# Minibinder mutations against a VapC family ribonuclease toxin

The target was a TA system VapC family ribonuclease toxin from an unclassified Microbacterium.

Target sequence: MTQSVLLDVNVLLALSCDAHEHHERAHARFAHIDSWSTTPITELGLLRLMMTPAVMGRTVSASAARAQVKALRSADGWSWVADDVSPAEWGAGGYALRGRRQVTDLQLVNLAARHECVLATFDDGIRHGLRPKERAVVDVWD

Starting binder: MRTTKRQLRKVRKAIKKMKKAIKKLSKDEKKELVESVDDPKEAKKKLRKLFPDRPVSRVEFILFFNLVLPLVD

Co-folded model of the target and the binder:
Amino acid sequence: MTQSVLLDVNVLLALSCDAHEHHERAHARFAHIDSWSTTPITELGLLRLMMTPAVMGRTVSASAARAQVKALRSADGWSWVADDVSPAEWGAGGYALRGRRQVTDLQLVNLAARHECVLATFDDGIRHGLRPKERAVVDVWD
Amino acid sequence: MRTTKRQLRKVRKAIKKMKKAIKKLSKDEKKELVESVDDPKEAKKKLRKLFPDRPVSRVEFILFFNLVLPLVD
């Protein structure tokens, strides 16, 4: 059974924004993934970023941003990952938490571990707070 | 893991082809396609009609909506 790939917000944004520096690379990698997932954190993150003109280079309406999330969920191979881990229960990286910017990253890592997914991301910094044995849950796209 | 030059060239070609196809659509045609986005089966049917030469890949499906949805008021 193929392990699902949980797509980080920056991957979803790269797929959804043709001006993004990783746009082509994201689609090239995505084309080879049979099973992939989103979770409330990544979908809300995408929605917020799409509605940020500085990120998109133009104004995107709320209804257009929501329609993009619907389109992603309509693509083959999609599945839902429930946001069912408490930060109080983090097994990976919780002991090394230093800044509020790592909070979402660690939640995604622990969701991926719990749901037996691999977290795909363009941000190689996610692995810095993880022990070597924990890093297998993260696939950093170059 | 690694993205090859062949894979990148394939994606670039797909993007260029989709941008050209969208440029040919009228405002009413774009609106009609956007209205189908809530029903994946209907959206796939309409995409197949627009591109009858071959099956629409997942990449092309996502690129189509990325390029069409922001244009509808």
């Amino acid at each position: 059974m193929t392990q699902s790939v949980l797509l980080d917000v920056n991957v979803l944004l790269a797929l959804s924004c043709d001006a993004h520096e990783h746009h082509e690379r994201a689609h090239a990698r995505f084309a080879h993934i049979d099973s992939w997932s989103t979770t409330p954190i990544t979908e809300l993150g995408l929605l917020r970023l799409m509605m940020t003109p500085a990120v998109m280079g133009r104004t995107v309406s709320a209804s257009a941003a929501r329609a993009q999330v619907k389109a992603l969920r309509s693509a083959d191979g999609w599945s839902w990952v429930a946001d069912d881990v408490s930060p109080a229960e983090w097994g990976a990286g919780g002991y090394a938490l230093r800044g509020r910017r790592q909070v979402t990253d660690l939640q995604l890592v622990n969701l991926a571990a719990r749901h037996e997914c691999v977290l795909a991301t363009f941000d190689d910094g996610i692995r810095h707070g993880l022990r070597p044995k924990e890093r297998a849950v993260v696939d950093v796209w170059d | 893991m690694r993205t090859t030059k062949r894979q990148l060239r394939k994606v670039r070609k797909a993007i260029k082809k989709m941008k050209k196809a969208i440029k040919k659509l009228s405002k009413d045609e774009k609106k009609e396609l956007v209205e189908s986005v809530d029903d994946p089966k209907e959206a796939k049917k309409k995409l197949r009609k627009l591109f009858p030469d071959r099956p629409v890949s997942r990449v092309e499906f996502i690129l189509f909506f990325n390029l069409v949805l922001p244009l509808v008021d």

All structures and outcomes here are computed predictions rather than measurements, and real binding may differ.

## L8->W

L8->W was inferior to the parent by the score. In binder helix 1, leucine had rested against target E24 and R25, whereas tryptophan could not be placed with confidence. The indole may have been too bulky for this spot.

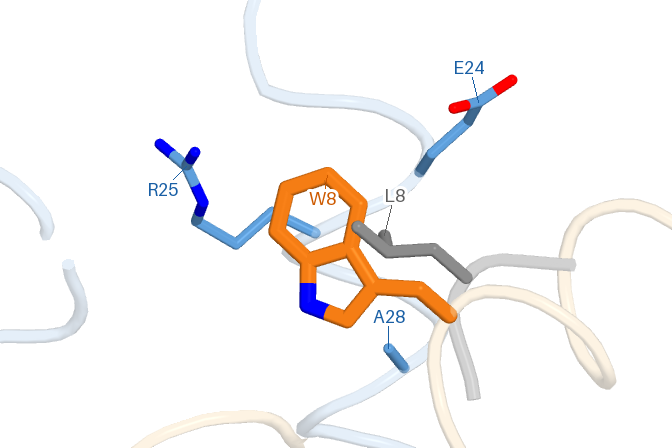
L8->W near target E24, R25 and A28, with the old side chain gray, the new one orange and target residues blue. Dashes in these pictures mark polar contacts in a single prediction; the text counts only contacts that most of the models share.

## F51->L

F51->L left the score about level, and the parent was kept. Neither side chain at this binder loop position made lasting contact with the target, which probably explains the indifference.

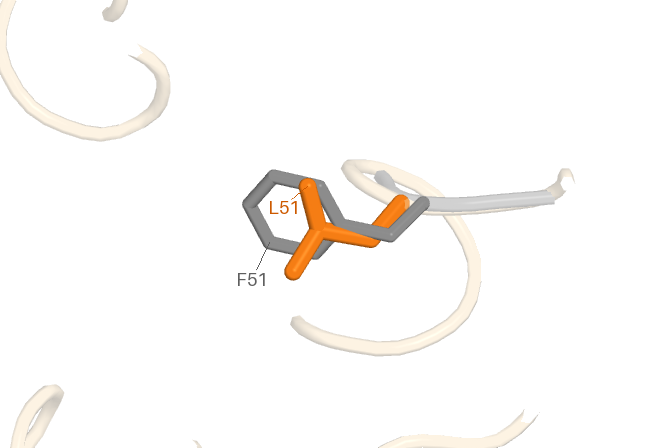
F51->L, with no target residue near enough to draw.

## N66->K

By the score, N66->K was inferior. Asparagine in binder helix 4 had hydrogen-bonded to the target's L15 backbone and touched S16. Lysine lay along target S16, C17 and D18, but brought its positive charge near target R58, which lost contact with binder P70. Charge repulsion was a plausible cause.

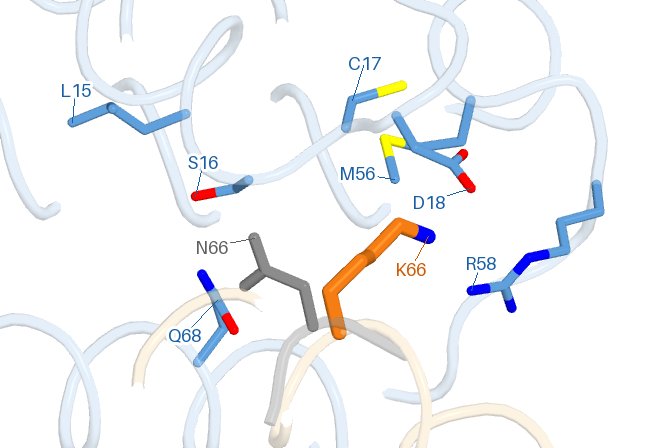
N66->K among target L15, S16, C17, D18 and R58.

## R58->L

R58->L scored about the same as the parent and was not adopted. The binder's helix 4 arginine had hydrogen-bonded to the backbone of target F30, I33 and D76. Leucine kept only packing against target F30 and A75. New contacts from binder R2 and T3 to target D142 may have offset the loss.

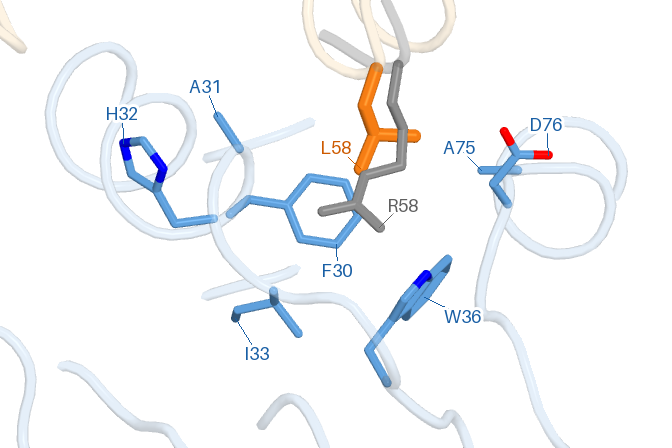
R58->L near target F30, I33, A75 and D76.

## I15->Q

The score was essentially unmoved by I15->Q, so I15 stayed. Isoleucine in binder helix 1 only grazed target H23 and E24, and glutamine did likewise, also brushing D18. This position seemed too peripheral for its polarity to matter much.

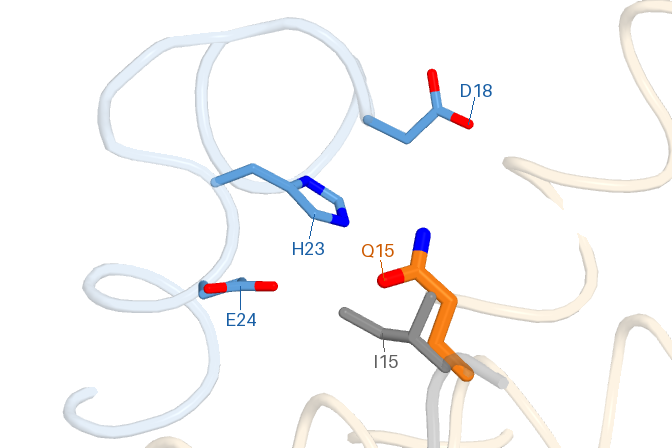
I15->Q beside target D18, H23 and E24.

## D38->Q and I62->L

D38->Q with I62->L was superior by the score and became the parent. In a binder loop, Q38 gave up a salt bridge to target K70 and only skimmed K70 and S63. In helix 4, L62 kept the hydrophobic contacts with target F30, L72 and A75 but left H27.

Binder P40 gained contact with target K70, binder K44 traded its salt bridge with target D76 for a hydrogen bond to the S74 backbone, and binder K19 lost its pairing with target D18. The variant thus improved despite shedding salt bridges, though neither mutation could be credited alone.

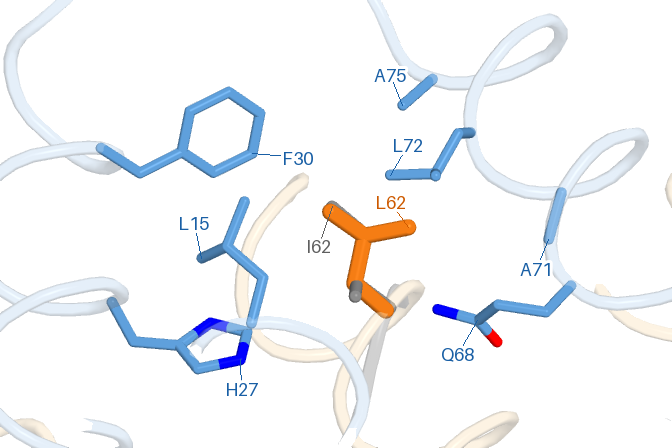
I62->L among target H27, F30, L72 and A75.

## T3->W and F61->L

Together, T3->W and F61->L were far inferior by the score. In the binder's N-terminal loop, W3 exchanged a hydrogen bond to target D142 for packing against A28, R29 and H32. In helix 4, F61 had covered target A71, S74 and A75, while leucine hardly reached the last two. Binder L8, P40 and K44 also lost contacts. Losing the aromatic cover may have hurt, but W3 could equally have been responsible.

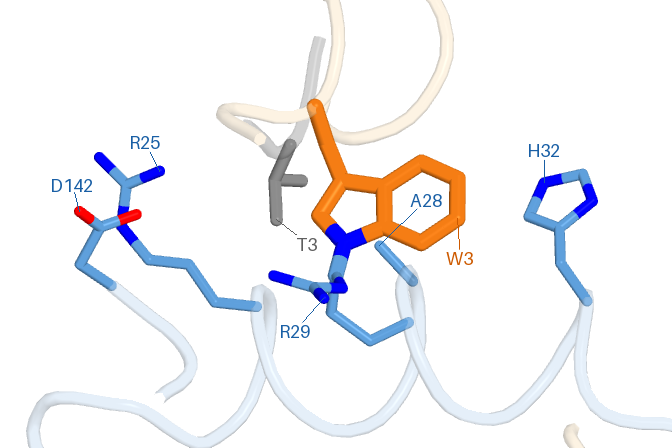
T3->W near target A28, R29, H32 and D142.

## V59->Y and L69->Y

The helix 4 pair V59->Y and L69->Y proved inferior by the score. Valine had fitted against target H27 and A31, but Y59 only brushed H27. Y69 reached further than leucine, which had touched target A64 and Q68: it hydrogen-bonded to the S16 backbone and met M50, M56, V60 and A64. A poor fit at binder position 59 may have outweighed those gains, although neither mutation was tested separately.

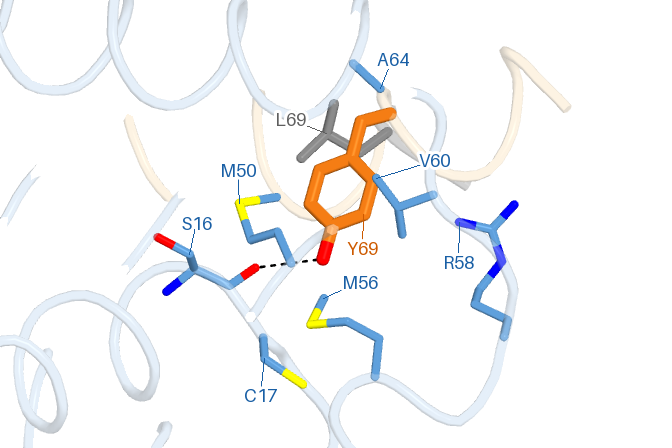
L69->Y near target S16, M50, M56, V60 and A64.

## V11->I

V11->I was superior by the score and was carried forward. Both side chains in binder helix 1 sat against target E24, H27 and A28. Elsewhere, binder F65 gained target A67 and Q68, while binder F61 lost S74 and A75. The extra carbon may have filled the space better, but the contacts gave no clear explanation.

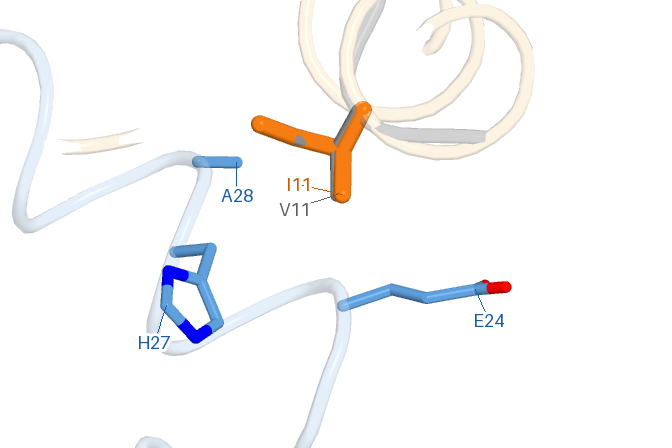
V11->I against target E24, H27 and A28.

## R58->K

The score rated R58->K superior, making it the new parent. Lysine kept the hydrogen bonds to the target's F30 and I33 backbone, dropped the one to D76, and lay against F30, W36 and D76. Binder F61 regained target A75. A compact ammonium group may have suited these backbone carbonyls better than arginine's broad guanidinium.

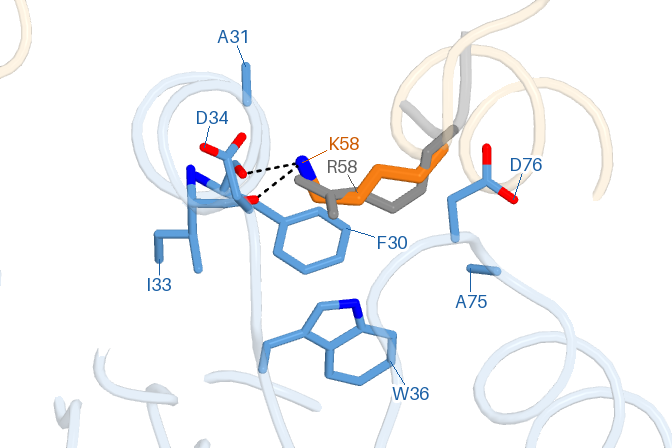
R58->K near target F30, I33, W36 and D76.

## V59->T

V59->T was comparable by the score, and valine was retained. Of valine's contacts with target H27, F30 and A31, threonine kept only A31. Meanwhile binder N66 gained a hydrogen bond to target H27, and binder K58 touched target A75. Threonine's similar size and branching may have made its polarity tolerable.

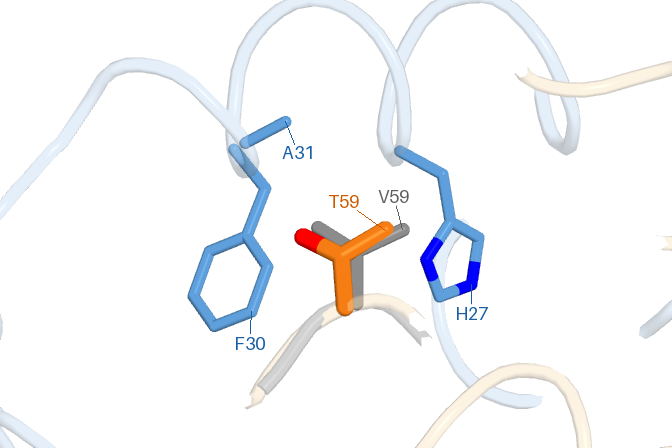
V59->T beside target H27, F30 and A31.

## R12->Y

R12->Y came out far inferior by the score. Arginine in binder helix 1 had formed a salt bridge with target E24; tyrosine still touched E24 but offered only a neutral hydrogen bond. Binder M1 lost its backbone hydrogen bond to target R29, and binder L8 shifted from target R25 toward A28. Replacing a flexible, positive side chain with a rigid ring probably unsettled this end of the interface.

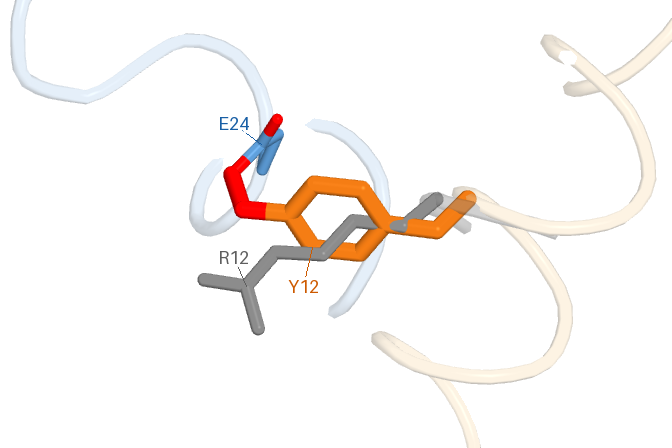
R12->Y next to target E24.

## I11->V

The reversion I11->V was about equal to the parent by the score, so isoleucine stayed. Contacts with target E24, H27 and A28 were unchanged. This tempered the earlier gain from V11->I: with K58 now in the binder, either branched residue appeared adequate.

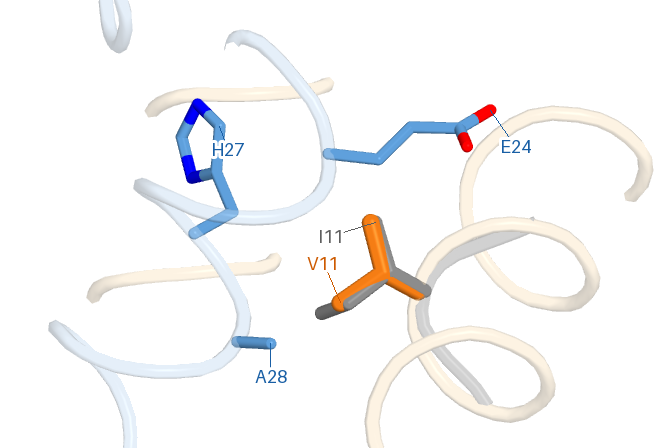
I11->V against target E24, H27 and A28.

## M1->H and P70->G

M1->H plus P70->G made little difference to the score and was set aside. Binder H1 kept the hydrogen bond to target R29, which used the backbone and so needed no particular side chain. In helix 4, G70 lost most of proline's contact with target R58. Binder N66 also let go of target L15 and S16, suggesting that those contacts were dispensable, while binder L69 picked up target Q68.

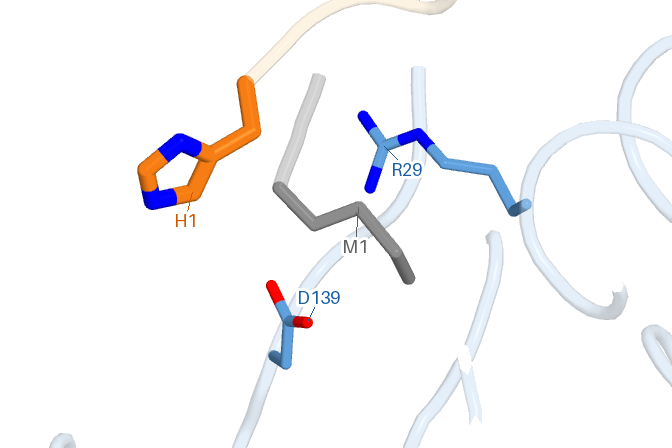
M1->H near target R29 and D139, with the old binder overlaid on the new pose.

## A43->M and F61->W

Combining A43->M and F61->W gave a variant superior by the score, and both were carried forward. Position 43, in binder helix 3, had no persistent target contact before or after. W61 preserved phenylalanine's packing against target A71 and A75 and added hydrogen bonds to S74 and the A71 backbone. Binder Q38 also gained a hydrogen bond to target K70, and binder L62 reached target H27. An indole can both cover small residues and donate a hydrogen bond, making W61 the likelier contributor, but an indirect effect of M43 was not excluded.

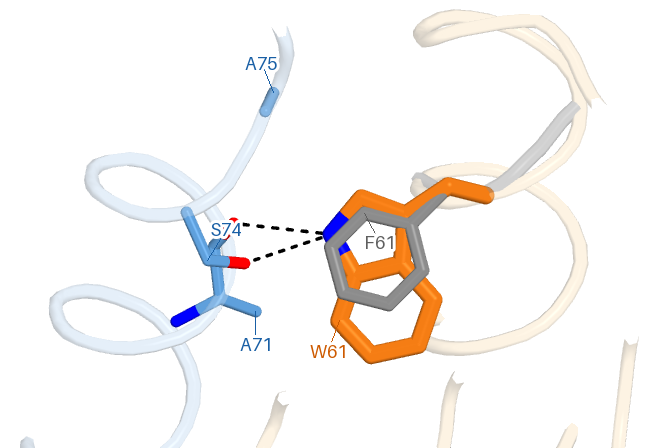
F61->W over target A71, S74 and A75.

## R12->K and L62->V

With R12->K and L62->V, the score stayed roughly where it was, and the parent stood. K12 remained against target E24 without the salt bridge, so that bridge alone seemed unlikely to explain the tyrosine result. V62 kept target H27 and L72 but lost F30, A71 and A75. A new hydrogen bond from binder N66 to target Q68 may have compensated.

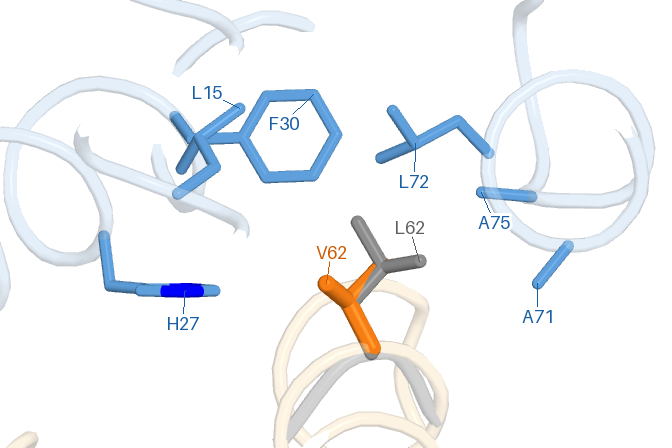
L62->V among target H27, F30, A71, L72 and A75.

## L62->A

L62->A was far inferior to the parent by the score. Leucine had filled the space among target H27, F30, A71, L72 and A75, whereas alanine scarcely reached H27 and F30. Binder Q38 lost its hydrogen bond to target K70, and binder V59 lost target H27. A methyl group was apparently too small for a hydrophobic site that had tolerated valine.

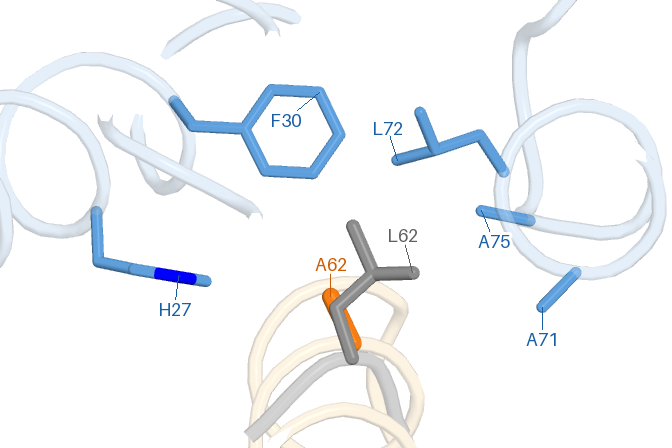
L62->A among target H27, F30, A71, L72 and A75.

## The final design and what the target favors

The best design carried V11->I, D38->Q, A43->M, R58->K, F61->W and I62->L. It was far superior to the start by the score, with a confidently predicted interface.

Final binder: MRTTKRQLRKIRKAIKKMKKAIKKLSKDEKKELVESVQDPKEMKKKLRKLFPDRPVSKVEWLLFFNLVLPLVD

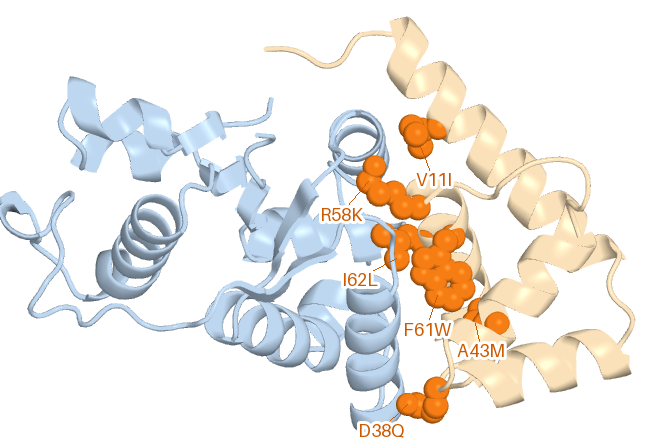
The final complex, with the target pale blue, the binder pale orange and side chains that differ from the start as orange spheres.

Binder helices 4 and 1 carried most of the modelled interface. In helix 4, the predictions favored an aliphatic residue larger than alanine at 62, facing target F30 and L72; tryptophan at 61, over target A71, S74 and A75; lysine at 58, reaching the target's F30 and I33 backbone; and valine or threonine at 59. In helix 1, they favored leucine at 8, isoleucine or valine at 11, and a flexible, positive residue at 12 beside target E24. Binder Q38 added polar contacts with target S63 and K70, while binder positions 15 and 51 tolerated the substitutions tried.

The predictions argued against bulky aromatics at binder positions 8 and 12, lysine at 66 near target R58, and alanine at 62. They also disfavored W3 with L61 and Y59 with Y69, though only as pairs.